Designing a minibinder for ribosomal-protein-alanine N-acetyltransferase

The target is a bacterial ribosomal-protein-alanine N-acetyltransferase, with the sequence: MKKLPYSVRPAAEEDLFQVVDIEARSNRPPWAIEAFRAELEKPHAHFWVVTDNETDAEVLAYAVFALPADQAHIQTVAVRPDHRRQGLAQHLLRKMISFAMKNEADSLILELRKGNEAAMKLYQSVGFDVIRSQEKFYPDGEGAYVMVYKTEREKLSGDPDVDFDAGGDAEKLPIGADGKPNLN

The binder starts as: MEEFEEFLIRVILRYLGFIYIYLEYVKKEMKSDGKSDEEIEKELLKKFEKFIKSMKEEIEDYLKNQ

Predicted structure:
């Protein structure tokens, strides 16, 4: 298996301006910098960045998820627009799934806009399934799909095509009611 | 003191969201597997207690880092 030219590591304070820049071009409404900063130290929270291997300073993608008990909640995943379709989001998702399995979670869950077909295909390609839909979930009135990955499954066979990317990925809230964003 | 109260309210609300989402998922999965109401209720309580433990740990971490 070829090594990707990118690394995944925990985010640090120094990453936040780049994360917020990507977020502003990826989600509506975007998270504020203070929300990301809180995720750096919050227990049961995991905030990872994908960086360029050569510098480890250029942020190409990020993910935030929580694992407070037996289910991982994917809160946001985004890829910098000029690096989409290179498998970064898929790579992050597979690492999140592996982490959840190592920590004995029984599932991962997320919500995404019904109109986000690229993200839907990405999540399905790594093994998420839609388990319900909710009407008028987001502030603009768009509905959401709720998708679950069950960790009791066998590992995915083989690696998928790494050129795959779902840019502008999960626009989700950790609580489904009334479309309110995560207020951490 | 006001900062702690605001923190506590935010943590409680966030954990209520996690709890609601997960317990609905567990209930639906267990009904689909043919589990009895009694089995489901026992499992929901067990999972609820885990979330409460995690929430307590987060609050304790906040107080430790004051």
């Amino acid at each position: 298996m070829k090594k990707l030219p990118y690394s995944v590591r925990p985010a640090a304070e120094e990453d936040l301006f780049q994360v917020v820049d990507i977020e502003a071009r990826s989600n509506r409404p975007p998270w504020a910098i203070e929300a990301f900063r809180a995720e750096l130290e919050k227990p049961h929270a995991h905030f990872w960045v994908v960086t360029d291997n050569e510098t480890d300073a250029e942020v190409l993608a990020y993910a935030v998820f929580a694992l407070p008990a037996d289910q991982a909640h994917i809160q946001t995943v985004a890829v910098r627009p000029d690096h989409r379709r290179q498998g970064l989001a898929q790579h992050l998702l597979r690492k999140m799934i592996s982490f959840a399995m190592k920590n004995e979670a029984d599932s991962l869950i997320l919500e995404l806009r019904k109109g986000n077909e690229a993200a839907m295909k990405l999540y399905q390609s790594v093994g998420f399934d839609v388990i319900r839909s909710q009407e008028k979930f987001y502030p603009d009135g768009e509905g959401a799909y709720v998708m679950v990955y069950k960790t009791e499954r066998e590992k995915l066979s083989g690696d998928p095509d790494v050129d795959f990317d779902a840019g502008g990925d999960a626009e989700k809230l950790p609580i489904g009611a009334d479309g309110k964003p995560n207020l951490n | 003191m006001e900062e702690f109260e605001e923190f506590l309210i935010r943590v409680i609300l966030r954990y209520l969201g996690f709890i609601y989402i997960y317990l609905e998922y567990v209930k639906k999965e267990m009904k689909s597997d043919g589990k009895s109401d009694e089995e489901i209720e026992k499992e929901l309580l067990k999972k609820f207690e885990k979330f409460i433990k995690s929430m307590k740990e987060e609050i304790e971490d906040y107080l430790k880092n004051q």

All structures and effects on binding described here come from a computer model, and none is measured.

What happens when the mutation E57G is made in the binder's second helix? Computed binding goes down sharply. E57 hydrogen bonds to the target's H44, and with glycine the model cannot place the binder reliably. Glycine removes that bond and also tends to loosen helices, so either effect could be responsible. The starting design remains the parent sequence.

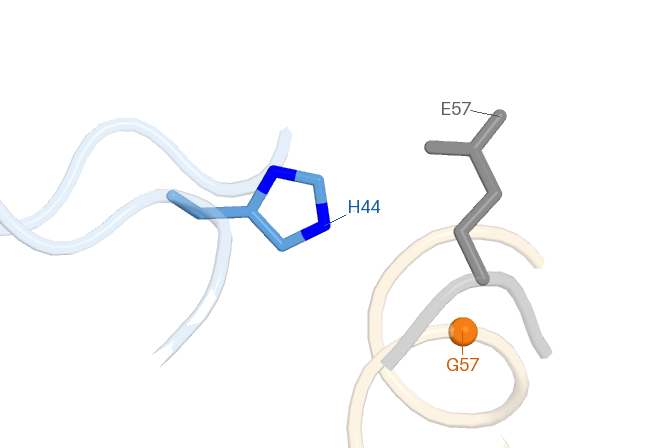
E57G is shown near the target's H44, with the old side chain in gray, the new one in orange and target residues in blue. The close-ups each come from a single predicted structure, whose polar contacts are dashed; the text follows the consensus of the predictions, so the two can differ.

How does Y22H, in the first helix, compare with the parent sequence? It ranks lower and is set aside. The binder's Y22 lies against the target's D70, Q71 and D106 and hydrogen bonds to D106. Histidine keeps touching D70 and Q71 but loses D106 in this structure, which may account for the drop.

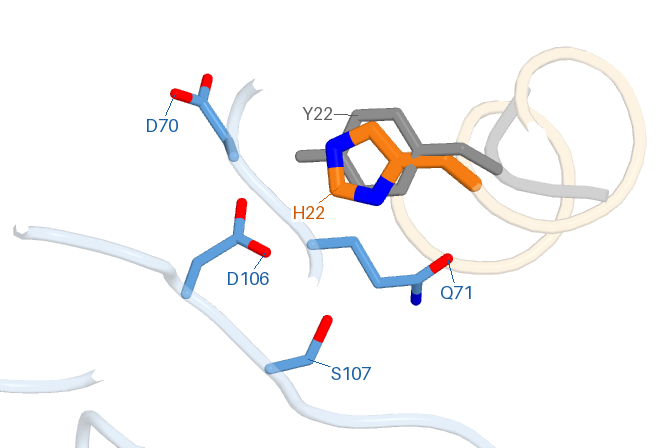
Y22H is shown with the target's D70, Q71, D106 and S107.

What about asparagine at the same position, Y22N? By the model, this variant is far less likely to bind, and it is dropped. No dependable arrangement of the complex emerges, so there are no new contacts to inspect. Asparagine can form hydrogen bonds, but it probably lacks the reach and broad packing surface of tyrosine.

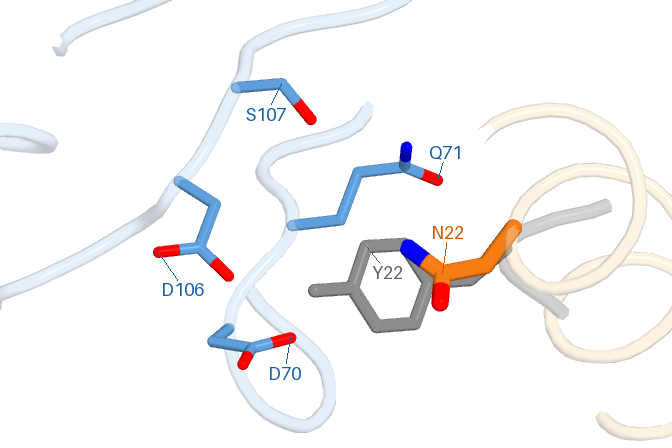
Y22N is shown with the target's D70, Q71, D106 and S107.

What does S54M do in the second helix? It is predicted to destabilize the complex severely and is not kept. The binder's S54 nestles against the target's H44 and P68, hydrogen bonding to H44 through its own backbone and also to the backbone of P68. With methionine the binder's placement becomes uncertain, plausibly because a long side chain has no room here.

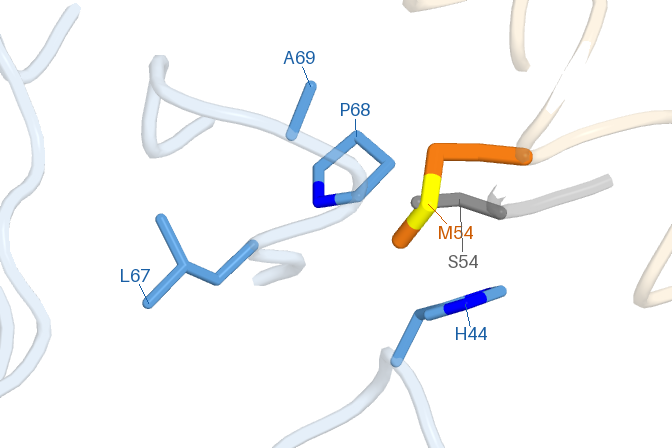
S54M is shown with the target's H44, L67, P68 and A69.

How does a variant with both G17R in the first helix and D61H in the second fare? It ranks higher and becomes the parent sequence. G17 has no consistent contact, whereas R17 forms a salt bridge with the target's E111, despite coming close to the positive K180. H61 rests on the target's P43, as D61 does, and adds a hydrogen bond to the backbone of E41. Both changes look useful, but neither is tested alone, so the credit cannot be divided.

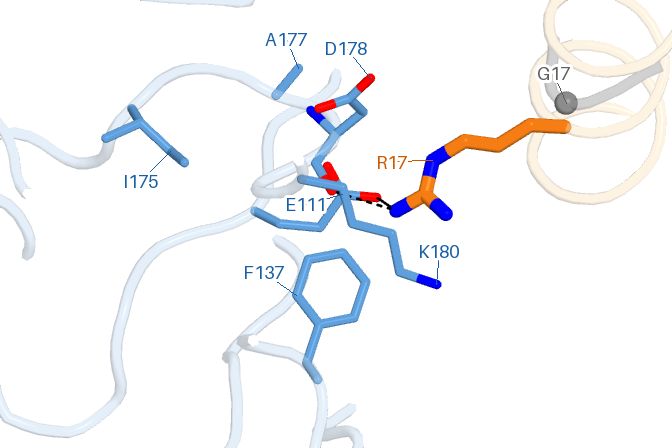
G17R is shown with the target's E111, F137, I175, A177, D178 and K180.

What follows from adding a hydroxyl group in the second helix with F51Y? Computed binding goes up, and the mutation joins the parent sequence. Like phenylalanine, the binder's Y51 sits against the target's P68 and A69, but it also hydrogen bonds to H73. The likely benefit is a polar interaction gained without giving up the ring's packing.

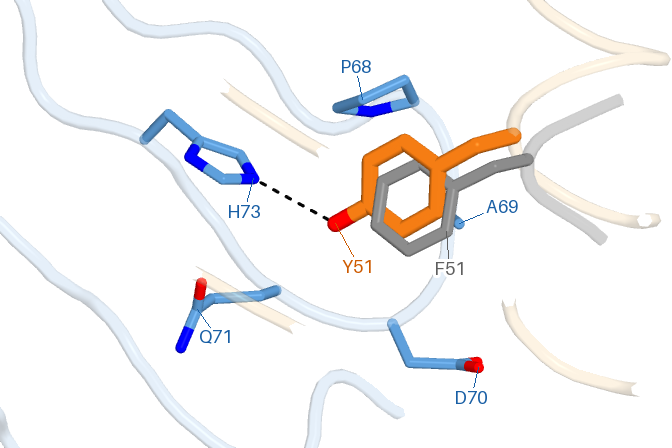
F51Y is shown with the target's P68, A69, D70, Q71 and H73.

How does the neighboring mutation K50M affect the complex? The variant is predicted to be less stable, so lysine stays. The binder's K50 forms a salt bridge with the target's D70. Methionine touches A69 and D70 but has no charge to offer. A salt bridge appears elsewhere, between the binder's E58 and the target's K42, yet seems not to cover the loss.

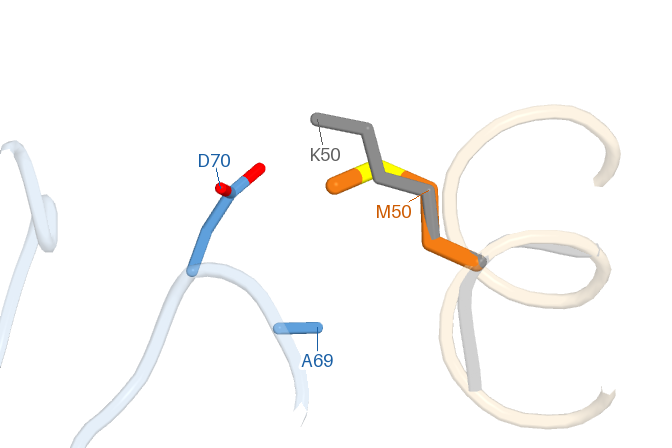
K50M is shown with the target's A69 and D70.

What is the combined effect of R14Q in the first helix and S54A in the second? The ranking is essentially unchanged, and neither is adopted. The binder's R14 lies against the target's K42, placing like charges together, while Q14 only grazes K42 and Q75. A54 still fits against the target's H44 and P68, without the hydrogen bond to P68. Elsewhere, the binder's E58 pairs with K42, and its R17 leaves the target's L183. Gains and losses could be canceling out.

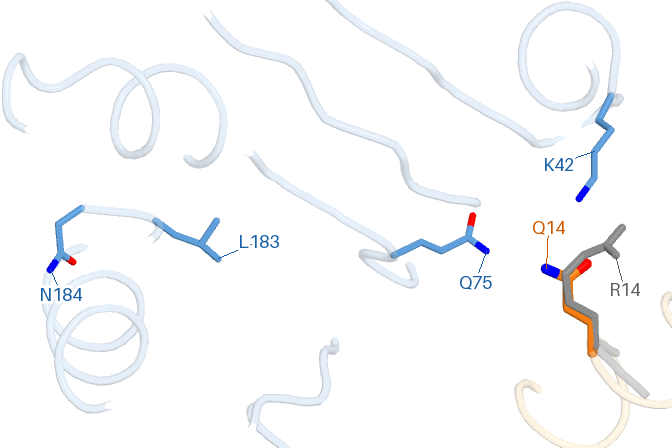
R14Q is shown with the target's K42, Q75, L183 and N184.

Does R10K, in the first helix, make a difference? Computed binding holds about level, and the parent sequence stands. The binder's R10 touches the target's N184, whereas lysine finds no lasting partner, and R17 again loses L183. These contacts at the end of the target chain appear to contribute little.

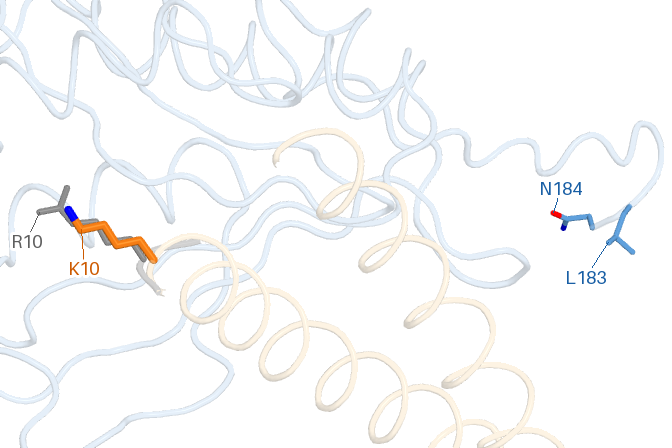
R10K is shown with the target's L183 and N184.

How does Y22H fare in the current parent sequence, which carries G17R, F51Y and D61H? This time it ranks about the same, and tyrosine is retained. Histidine now preserves the packing against the target's D70, Q71 and D106, along with the hydrogen bond to D106. The binder's K47 gains a salt bridge to D106, while its R17 loses the target's L183. Keeping hold of D106 may explain the contrast with the earlier result: a mutation's effect can depend on its background.

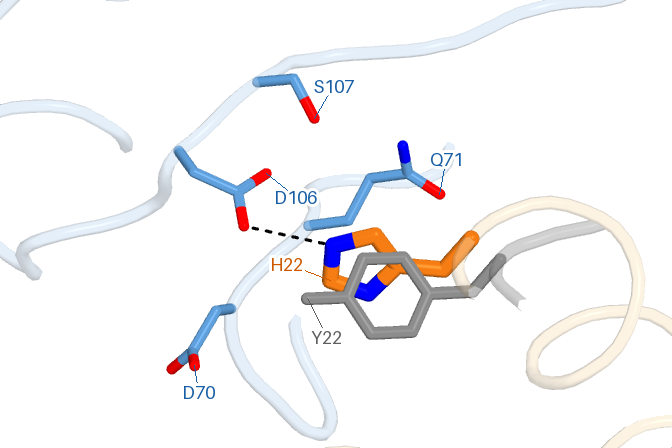
Y22H is shown with the target's D70, Q71, D106 and S107.

And if that position becomes aliphatic, with Y22I? The variant ranks far lower and is discarded. Isoleucine touches the target's Q71 and I109, but gives up D70 and D106. The binder's R14, F18 and I21 also lose their packing on the target's K42, A66 and I109, respectively. New contacts from the binder's K47 to D106 and Y51 to Q71 do not rescue it. A short, branched side chain seems to unsettle the fit of the first helix.

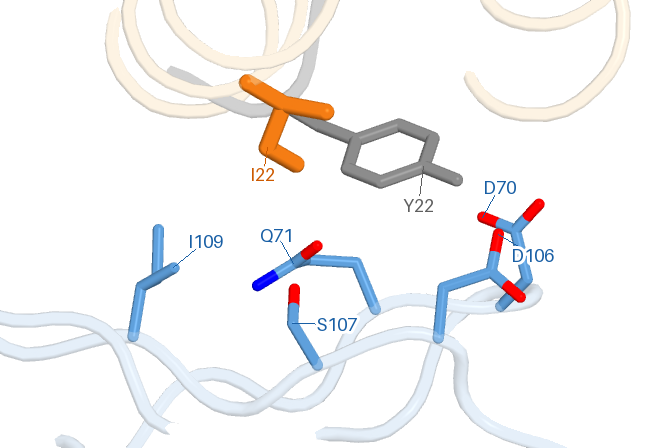
Y22I is shown with the target's D70, Q71, D106, S107 and I109.

Where does K50L leave the design? Far less likely to bind, by the model, so it is not carried forward. Leucine only brushes the target's P68, A69 and D70, and the salt bridge to D70 is gone. Both uncharged replacements suggest that the charge matters, and leucine may suffer more because it also packs less well than methionine.

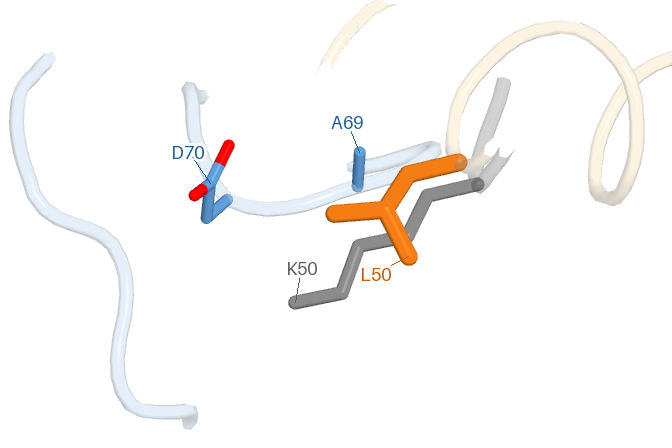
K50L is shown with the target's A69 and D70.

What does R14Q do on its own? It has no appreciable effect on computed binding, and arginine stays. The binder's Q14 trades the like-charge contact with the target's K42 for a hydrogen bond, while R17 loses the target's L183. The trade looks favorable, and the contacts do not explain why it brings no gain. The result also suggests that S54A was close to neutral in the earlier pair.

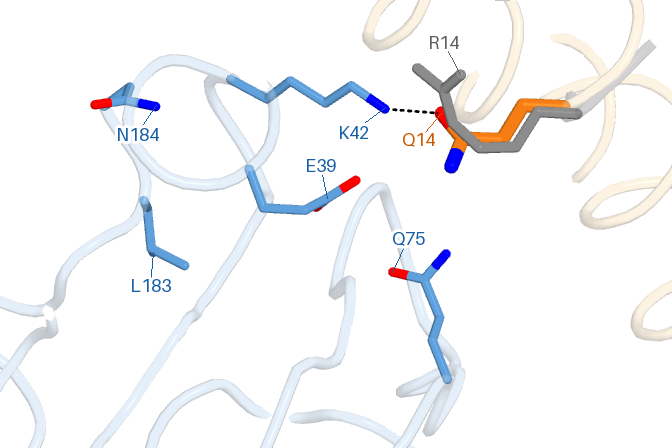
R14Q is shown with the target's E39, K42, Q75, L183 and N184.

What comes of I21L, a swap between isomers in the first helix? It is predicted to stabilize the complex and enters the parent sequence. The binder's I21 packs against the target's I109, while leucine reaches both I109 and V146. Branching farther from the backbone probably lets it cover this hydrophobic patch better, and leucine also suits helices well.

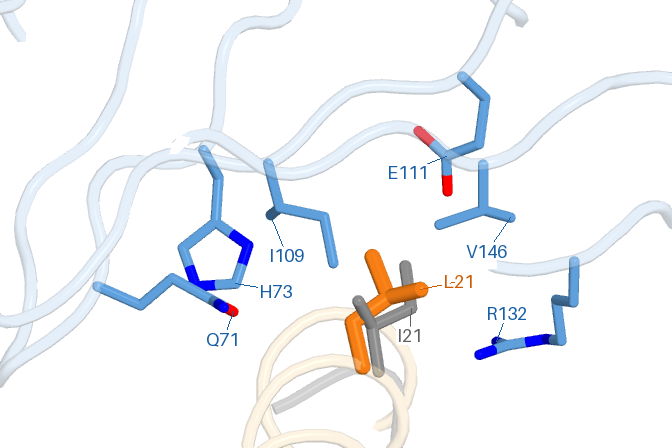
I21L is shown with the target's Q71, H73, I109, E111, R132 and V146.

How does S32K, at the end of the first helix, rank? About level with the parent sequence, which is kept. The binder's S32 has no regular contact. K32 approaches the target's K150, and the binder's K28 comes near the target's R132. Both pairings bring positive charges together, but the model shows no clear penalty, perhaps because flexible side chains can turn toward solvent.

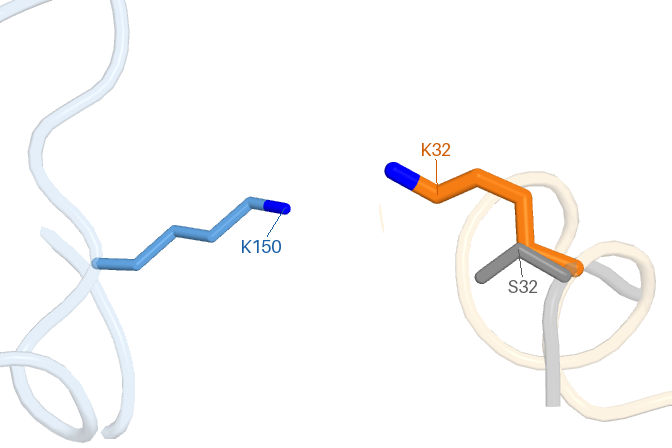
S32K is shown with the target's K150.

The best design overall carries G17R, I21L, F51Y and D61H. It ranks far higher than the start, and its interface is predicted with confidence. Its sequence is: MEEFEEFLIRVILRYLRFIYLYLEYVKKEMKSDGKSDEEIEKELLKKFEKYIKSMKEEIEHYLKNQ

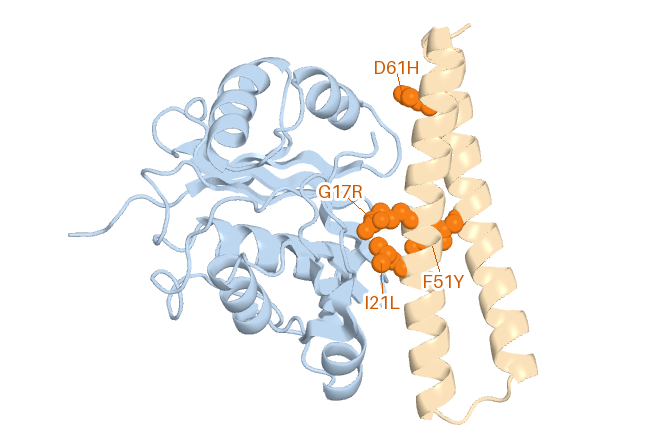
The final complex is shown with the target in pale blue, the binder in pale orange and the side chains that differ from the start as orange spheres.

On the binder's first helix, the predictions favor leucine at 21 against the target's I109 and V146, and a polar aromatic ring at 22 that reaches the target's D106. Tyrosine is the more dependable ring, since histidine matches it in only one background. The binder's Y15, F18 and Y25 supply further packing, and its E29 pairs with the target's K150, though these positions are untested.

On the second helix, they favor lysine at 50 for the target's D70, tyrosine at 51 for P68, A69 and H73, a small residue at 54, and glutamate at 57 for H44. Arginine at 17, facing the target's E111, and histidine at 61, facing E41 and P43, are favored as a pair. Binder positions 10, 14 and 32 tolerate the changes tried. The model argues against short, nonaromatic side chains at 22, hydrophobic replacements at 50, bulk at 54 and glycine at 57.